# Mutating a Minibinder Against Phosphoglycolate Phosphatase

The target is phosphoglycolate phosphatase from Mesorhizobium sp., or possibly one domain of it. The binding site is a mostly helical surface that mixes hydrophobic and charged side chains.

Target sequence: MQLAASGILSATPGAVELLQWLSIPFCVASNTSRFELIHRMRAANLLGLVGSRFFSSDDIGVRKPDPSVLLLAAEIMGVSARECLVIEDSVIGLSAARNANMRYCAFGGARHHTSRLRNDLRTFEPEALLLNLAELKGLLCPM

Starting 63-residue minibinder: MSPAALRALIERYAETILRERGADMSEPAEVDISSARGPVRRYRWDPATGRARRVDDDDDDDD

All structures and binding changes described here are computer predictions, not laboratory measurements. Each variant is made from, and compared with, the best design so far, called the parent sequence.

## Variant 1: L6->F

L6, in the binder's first helix, rests against target E75. Is the predicted effect of L6->F on affinity enhancing, neutral, or detrimental?

Result: Detrimental, so the parent sequence stands. No reliable bound arrangement emerges. The rigid ring may fit poorly in leucine's place, but there are no contacts to confirm this.

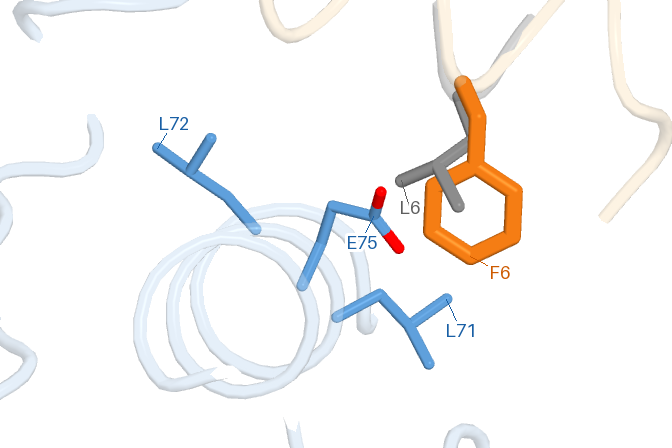
L6->F near target L71, L72 and E75, with the old side chain gray, the new one orange and target residues blue. Throughout, dashed lines are the polar contacts of just the one model drawn; some don't hold up in repeat predictions, and the text doesn't count them.

## Variant 2: L6->S

L6->S puts a small polar side chain where leucine meets target E75. Is predicted binding diminished?

Result: Yes, diminished, and L6 stays. The binder again cannot be placed with confidence. With both larger and smaller replacements faring worse, leucine's shape and nonpolar surface probably matter.

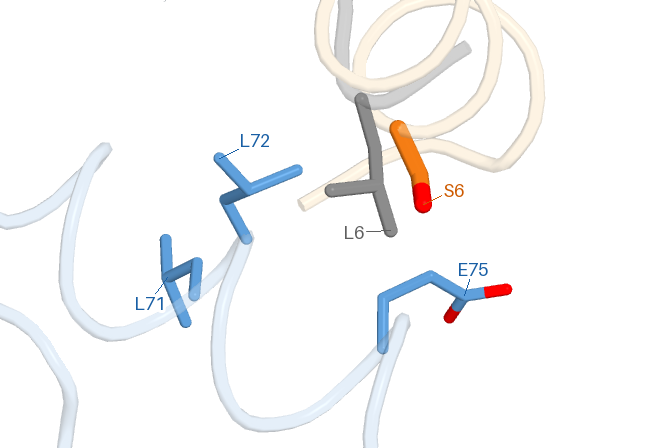
L6->S beside target L71, L72 and E75.

## Variant 3: E20->L/R41->Q

Binder E20, in the first helix, forms a salt bridge with target R34. Binder R41, in the second strand, forms one with target E75, also packing against it and hydrogen-bonding to its backbone. What's the likely effect of E20->L/R41->Q?

Result: Likely a loss in predicted binding, so neither is kept. The pose is uncertain. Removing two charge pairs is a plausible cause, though the cost cannot be assigned to either mutation.

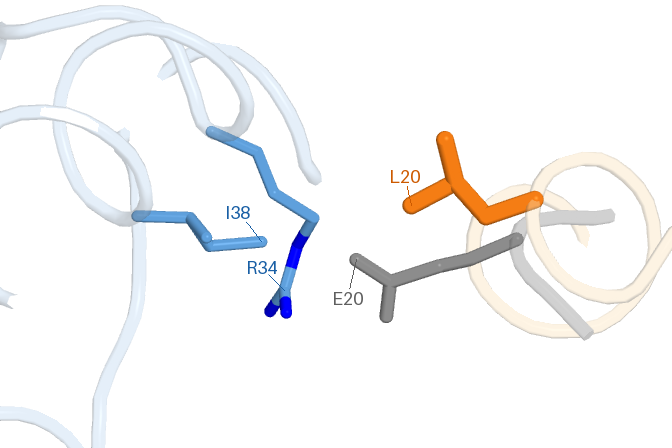
E20->L with target R34 and I38.

## Variant 4: R41->K

R41->K shortens the side chain that engages target E75 while preserving its charge. Is this variant predicted to retain less affinity than the parent sequence?

Result: No, it retains about the same, and R41 stays. Lysine keeps the salt bridge but loses the packing and hydrogen bond, suggesting that those two add little. Binder S35 trades its hydrogen bond to the target I76 backbone for packing against target M77.

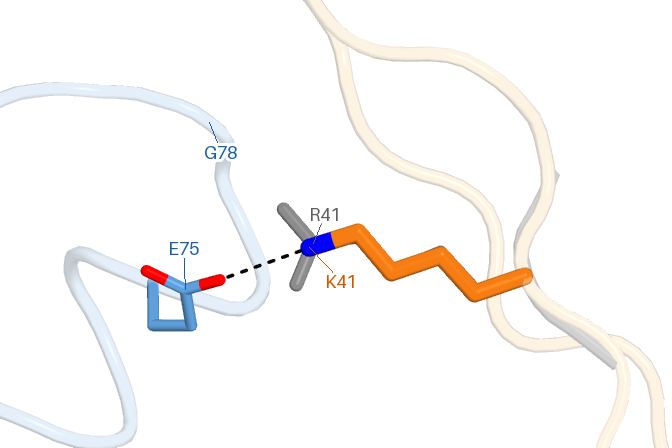
R41->K with target E75 and G78.

## Variant 5: L6->N/A36->V

Binder L6 contacts target E75, while A36, in a binder loop, lies against target P25. Does predicted binding get worse or better with L6->N/A36->V?

Result: Worse, most likely, and both are dropped. There is no dependable pose to inspect. Losing leucine could be enough, given the earlier variants, so the effect of valine remains unknown.

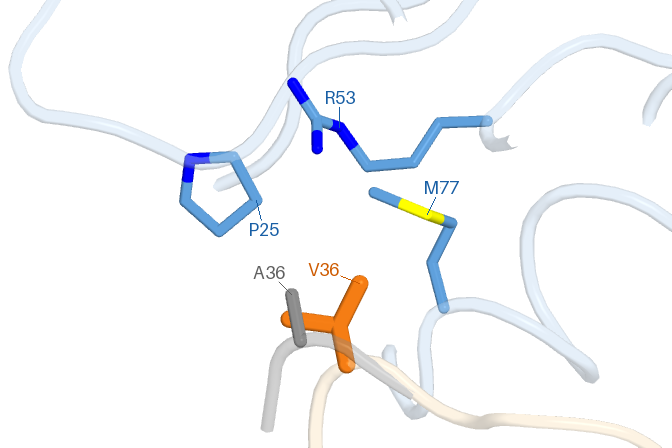
A36->V near target P25, R53 and M77.

## Variant 6: L6->E/L9->M

One helical turn from L6 and its contact with target E75, binder L9 touches target I60 and S68. Going by predicted binding, is L6->E/L9->M something you would regret ordering?

Result: Probably; modelled binding gets worse, and the parent sequence stands. M9 keeps both contacts and adds target L71 and L72, but E6 puts a negative charge close to target E75. Repulsion may outweigh any benefit from the extra packing.

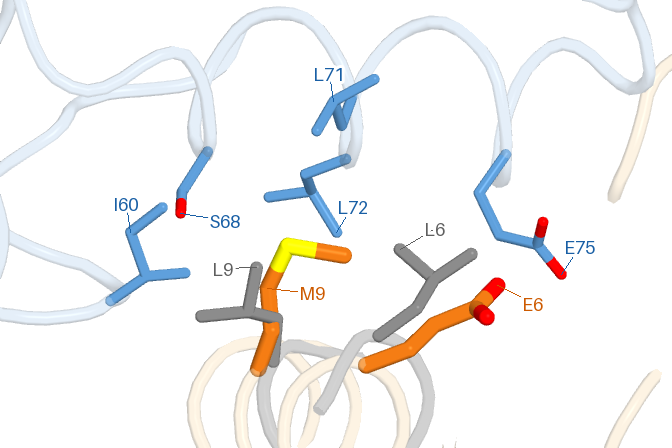
L6->E/L9->M among target I60, S68, L71, L72 and E75.

## Variant 7: I10->V

I10, in the binder's first helix, sits against target L72, E75 and I76. How would you classify the predicted effect of I10->V on affinity: enhancing, neutral, or detrimental?

Result: Enhancing, and V10 enters the parent sequence. Valine touches only target I76, and binder S35 loses its hydrogen bond to that residue's backbone. These losses do not explain the gain; perhaps the smaller side chain lets the helix settle more comfortably.

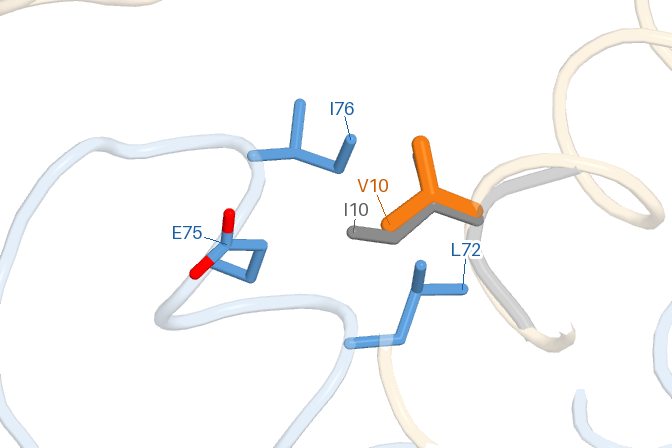
I10->V facing target L72, E75 and I76.

## Variant 8: R37->N

In the current parent sequence, binder loop residue R37 only grazes target M77, G78 and V79. Is predicted binding diminished by R37->N?

Result: No, it is about the same, and R37 stays. Asparagine brushes the same residues plus target P25, while binder L6 gains contact with target L71. Exchanging one marginal contact for another seems to matter little here.

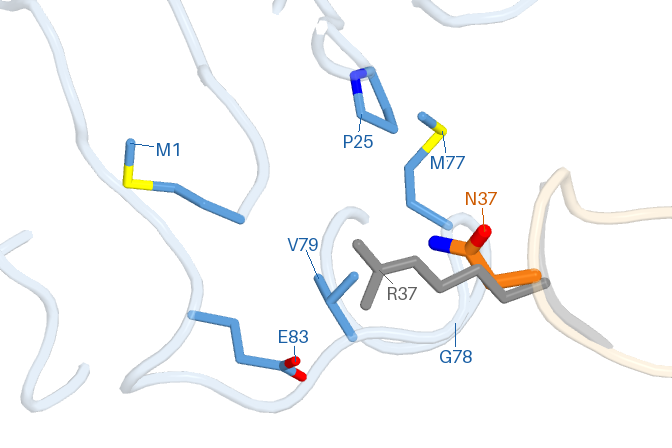
R37->N near target P25, M77, G78 and V79.

## Variant 9: I17->V

I17, in the binder's first helix, just reaches target R34. What's the likely effect of I17->V?

Result: Likely a loss in modelled binding, so I17 remains. Valine also skims R34, while binder V10 gains packing against target L72 and binder R37 against target P25. The contacts offer no clear reason for the loss.

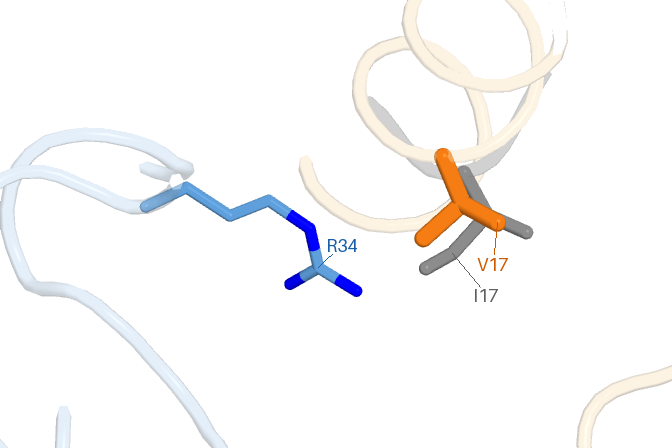
I17->V beside target R34.

## Variant 10: R12->K/E20->F

In the binder's first helix, R12 lies against target I60 and hydrogen-bonds to its backbone, while E20 pairs with target R34. Is R12->K/E20->F expected to retain less affinity than the parent sequence?

Result: No, it is predicted to hold more, and both mutations carry forward. K12 touches I60 without the hydrogen bond. F20 gives up the salt bridge but covers target R34, F35 and I38, plausibly burying more nonpolar surface. Binder Y13 and I17 gain packing against target D59 and R34 respectively, and binder M1 leaves target S68. This variant alone cannot divide the credit between the mutations.

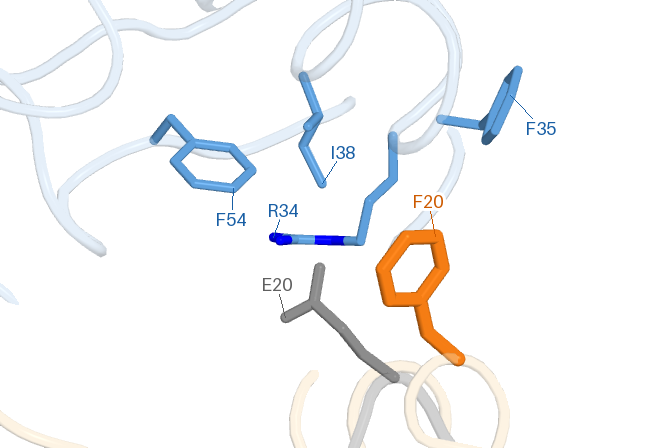
E20->F with target R34, F35, I38 and F54.

## Variant 11: Y13->L

Y13, midway along the binder's first helix, contacts target F55, D59, L72 and I76. Can you tell whether predicted binding gets worse or better with Y13->L?

Result: Much worse, most likely, so Y13 stays. Leucine keeps three of those partners but misses I76. Binder I17 loses its packing against target R34, and binder M1 regains target S68. The broad tyrosine ring probably fills this space in a way leucine cannot.

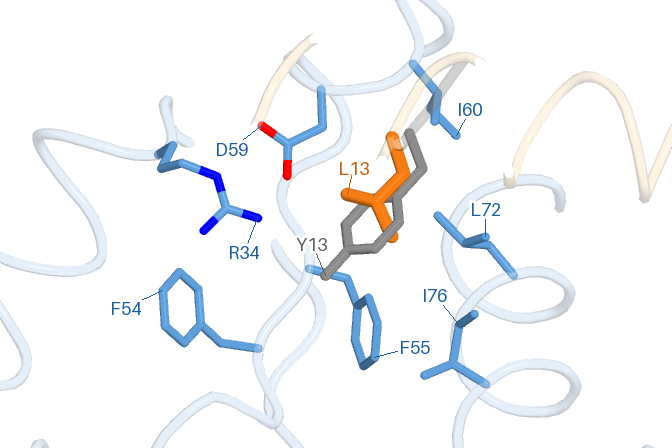
Y13->L among target F55, D59, L72 and I76.

## Variant 12: R37->N

In the present parent sequence, binder R37 lies against target G78 and V79 and forms a salt bridge with target E83. Would you expect to regret ordering R37->N on this background?

Result: No, it improves predicted binding, and N37 is adopted. Asparagine rests against target P25 instead. The same mutation is neutral in variant 8, where it only brushes P25, so its value may depend on how the rest of the binder positions the loop.

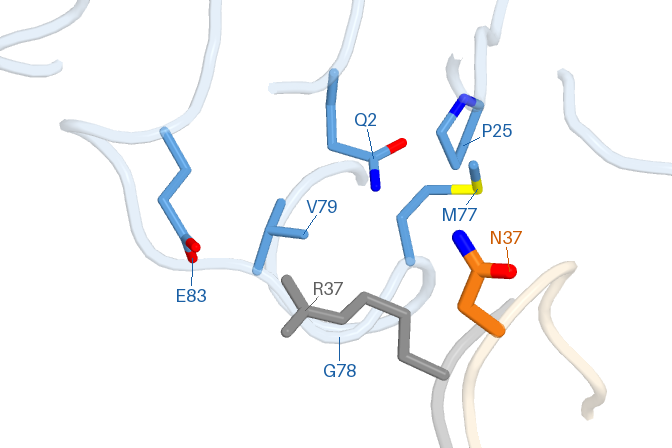
R37->N with target P25, G78, V79 and E83.

## Variant 13: F20->Q/S35->D

Binder F20 covers target R34, F35 and I38. Binder loop residue S35 touches target I76 and M77 and hydrogen-bonds to the I76 backbone. Is the computed effect of F20->Q/S35->D on affinity enhancing, neutral, or detrimental?

Result: Strongly detrimental, and neither is kept. Q20 retains only R34, D35 retains only M77, and binder V10 loses target L72. Lost hydrophobic packing and the missing hydrogen bond may both contribute.

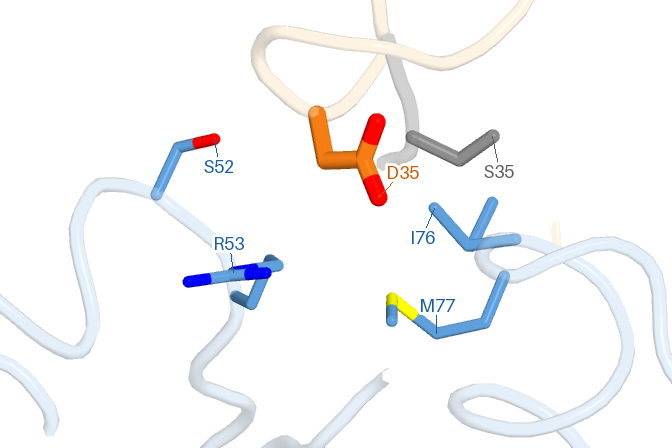
S35->D near target S52, R53, I76 and M77.

## Variant 14: F20->Q

F20->Q alone replaces the ring that spans target R34, F35 and I38. Is modelled binding diminished?

Result: Yes, diminished, and F20 stays. Glutamine touches and hydrogen-bonds to R34, which apparently cannot make up for leaving F35 and I38. Binder V10 and I17 also lose packing against target L72 and R34 respectively. The drop is smaller than in variant 13, suggesting that S35->D adds its own cost there.

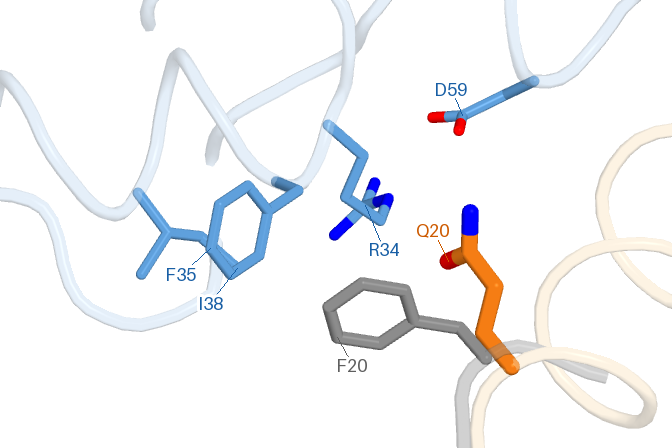
F20->Q with target R34, F35, I38 and D59.

## Variant 15: K12->R

Binder K12 leans on target I60. What's the likely effect of K12->R, which restores the starting residue?

Result: Likely a large loss in predicted binding, so K12 remains. Arginine keeps the contact and regains its hydrogen bond to the I60 backbone. However, binder V10 loses target L72, and binder S35 loses its hydrogen bond to target I76. The larger side chain may shift the binder enough to disturb distant contacts.

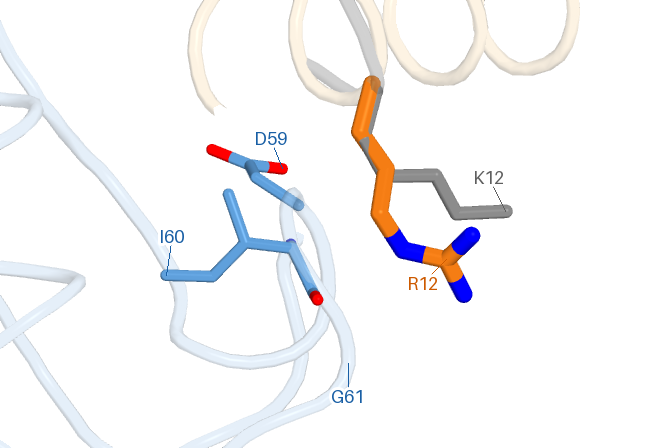
K12->R beside target D59, I60 and G61.

## Variant 16: R21->Q

R21, in the binder's first helix, has no consistent contact with the target. Is R21->Q predicted to retain less affinity than the parent sequence?

Result: No, it retains about the same, and the parent sequence is unchanged. Glutamine finds no lasting partner either, as expected for a position outside the interface.

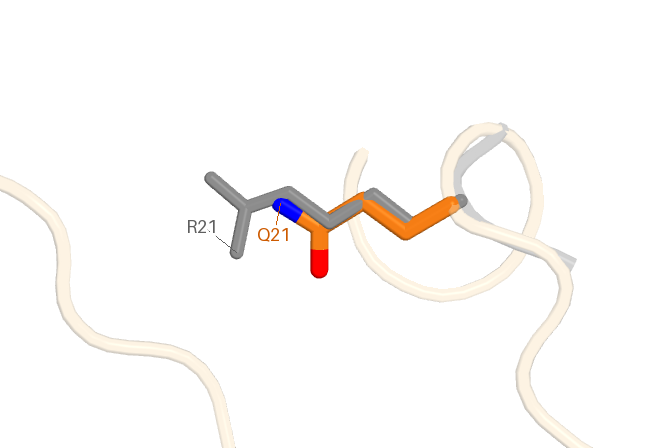
R21->Q, with no target residue close enough to be drawn.

## Variant 17: Y13->I

Binder Y13 now rests against target F55, D59 and L72. Does predicted binding get worse or better with Y13->I?

Result: Far worse, most likely, and Y13 stays. No trustworthy bound pose is found. Together with Y13->L, this suggests that a smaller aliphatic side chain cannot stand in for tyrosine.

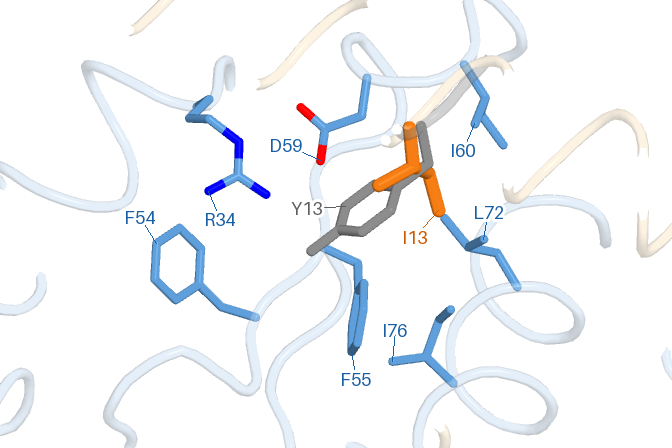
Y13->I, overlaid on the pose of the parent sequence, among target F55, D59, L72 and I76.

## The resulting design

The best design is variant 12, which carries I10->V/R12->K/E20->F/R37->N. It is predicted to bind far better than the starting design, and its interface is modelled with confidence.

Final sequence: MSPAALRALVEKYAETILRFRGADMSEPAEVDISSANGPVRRYRWDPATGRARRVDDDDDDDD

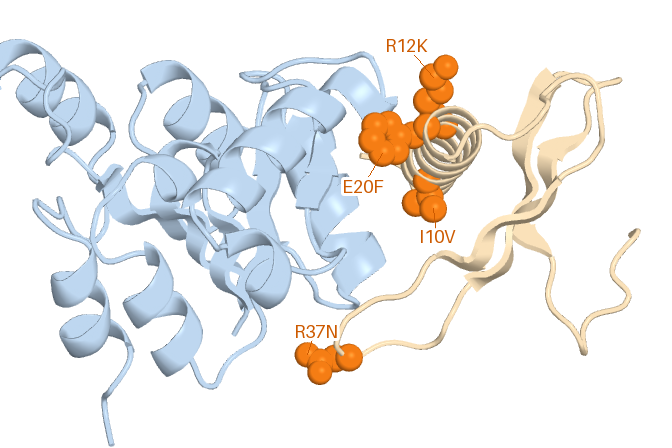
The final complex, with the target pale blue, the binder pale orange and side chains that differ from the start as orange spheres.

## What this target wants from a binder

The predictions favor a helix with a largely nonpolar face and two aromatic residues: binder Y13 against target F55, D59 and L72, and binder F20 across target R34, F35 and I38. Around them, fit seems to matter more than bulk. Leucine is preferred at binder position 6, valine at 10, lysine at 12 and isoleucine at 17. Binder L9 packs against target I60 and S68, and binder T16 hydrogen-bonds to the target D59 backbone, though neither is tested alone.

Beyond the helix, the predictions favor serine at binder position 35, beside the target I76 backbone, and asparagine at 37 when it can reach target P25. Either arginine or lysine at 41 pairs with target E75.

They disfavor aromatic, polar or acidic replacements at binder position 6, smaller aliphatic residues at 13, arginine at 12, valine at 17, glutamine at 20 and probably aspartate at 35. An added hydrogen bond is no guarantee of better predicted binding when packing is lost elsewhere.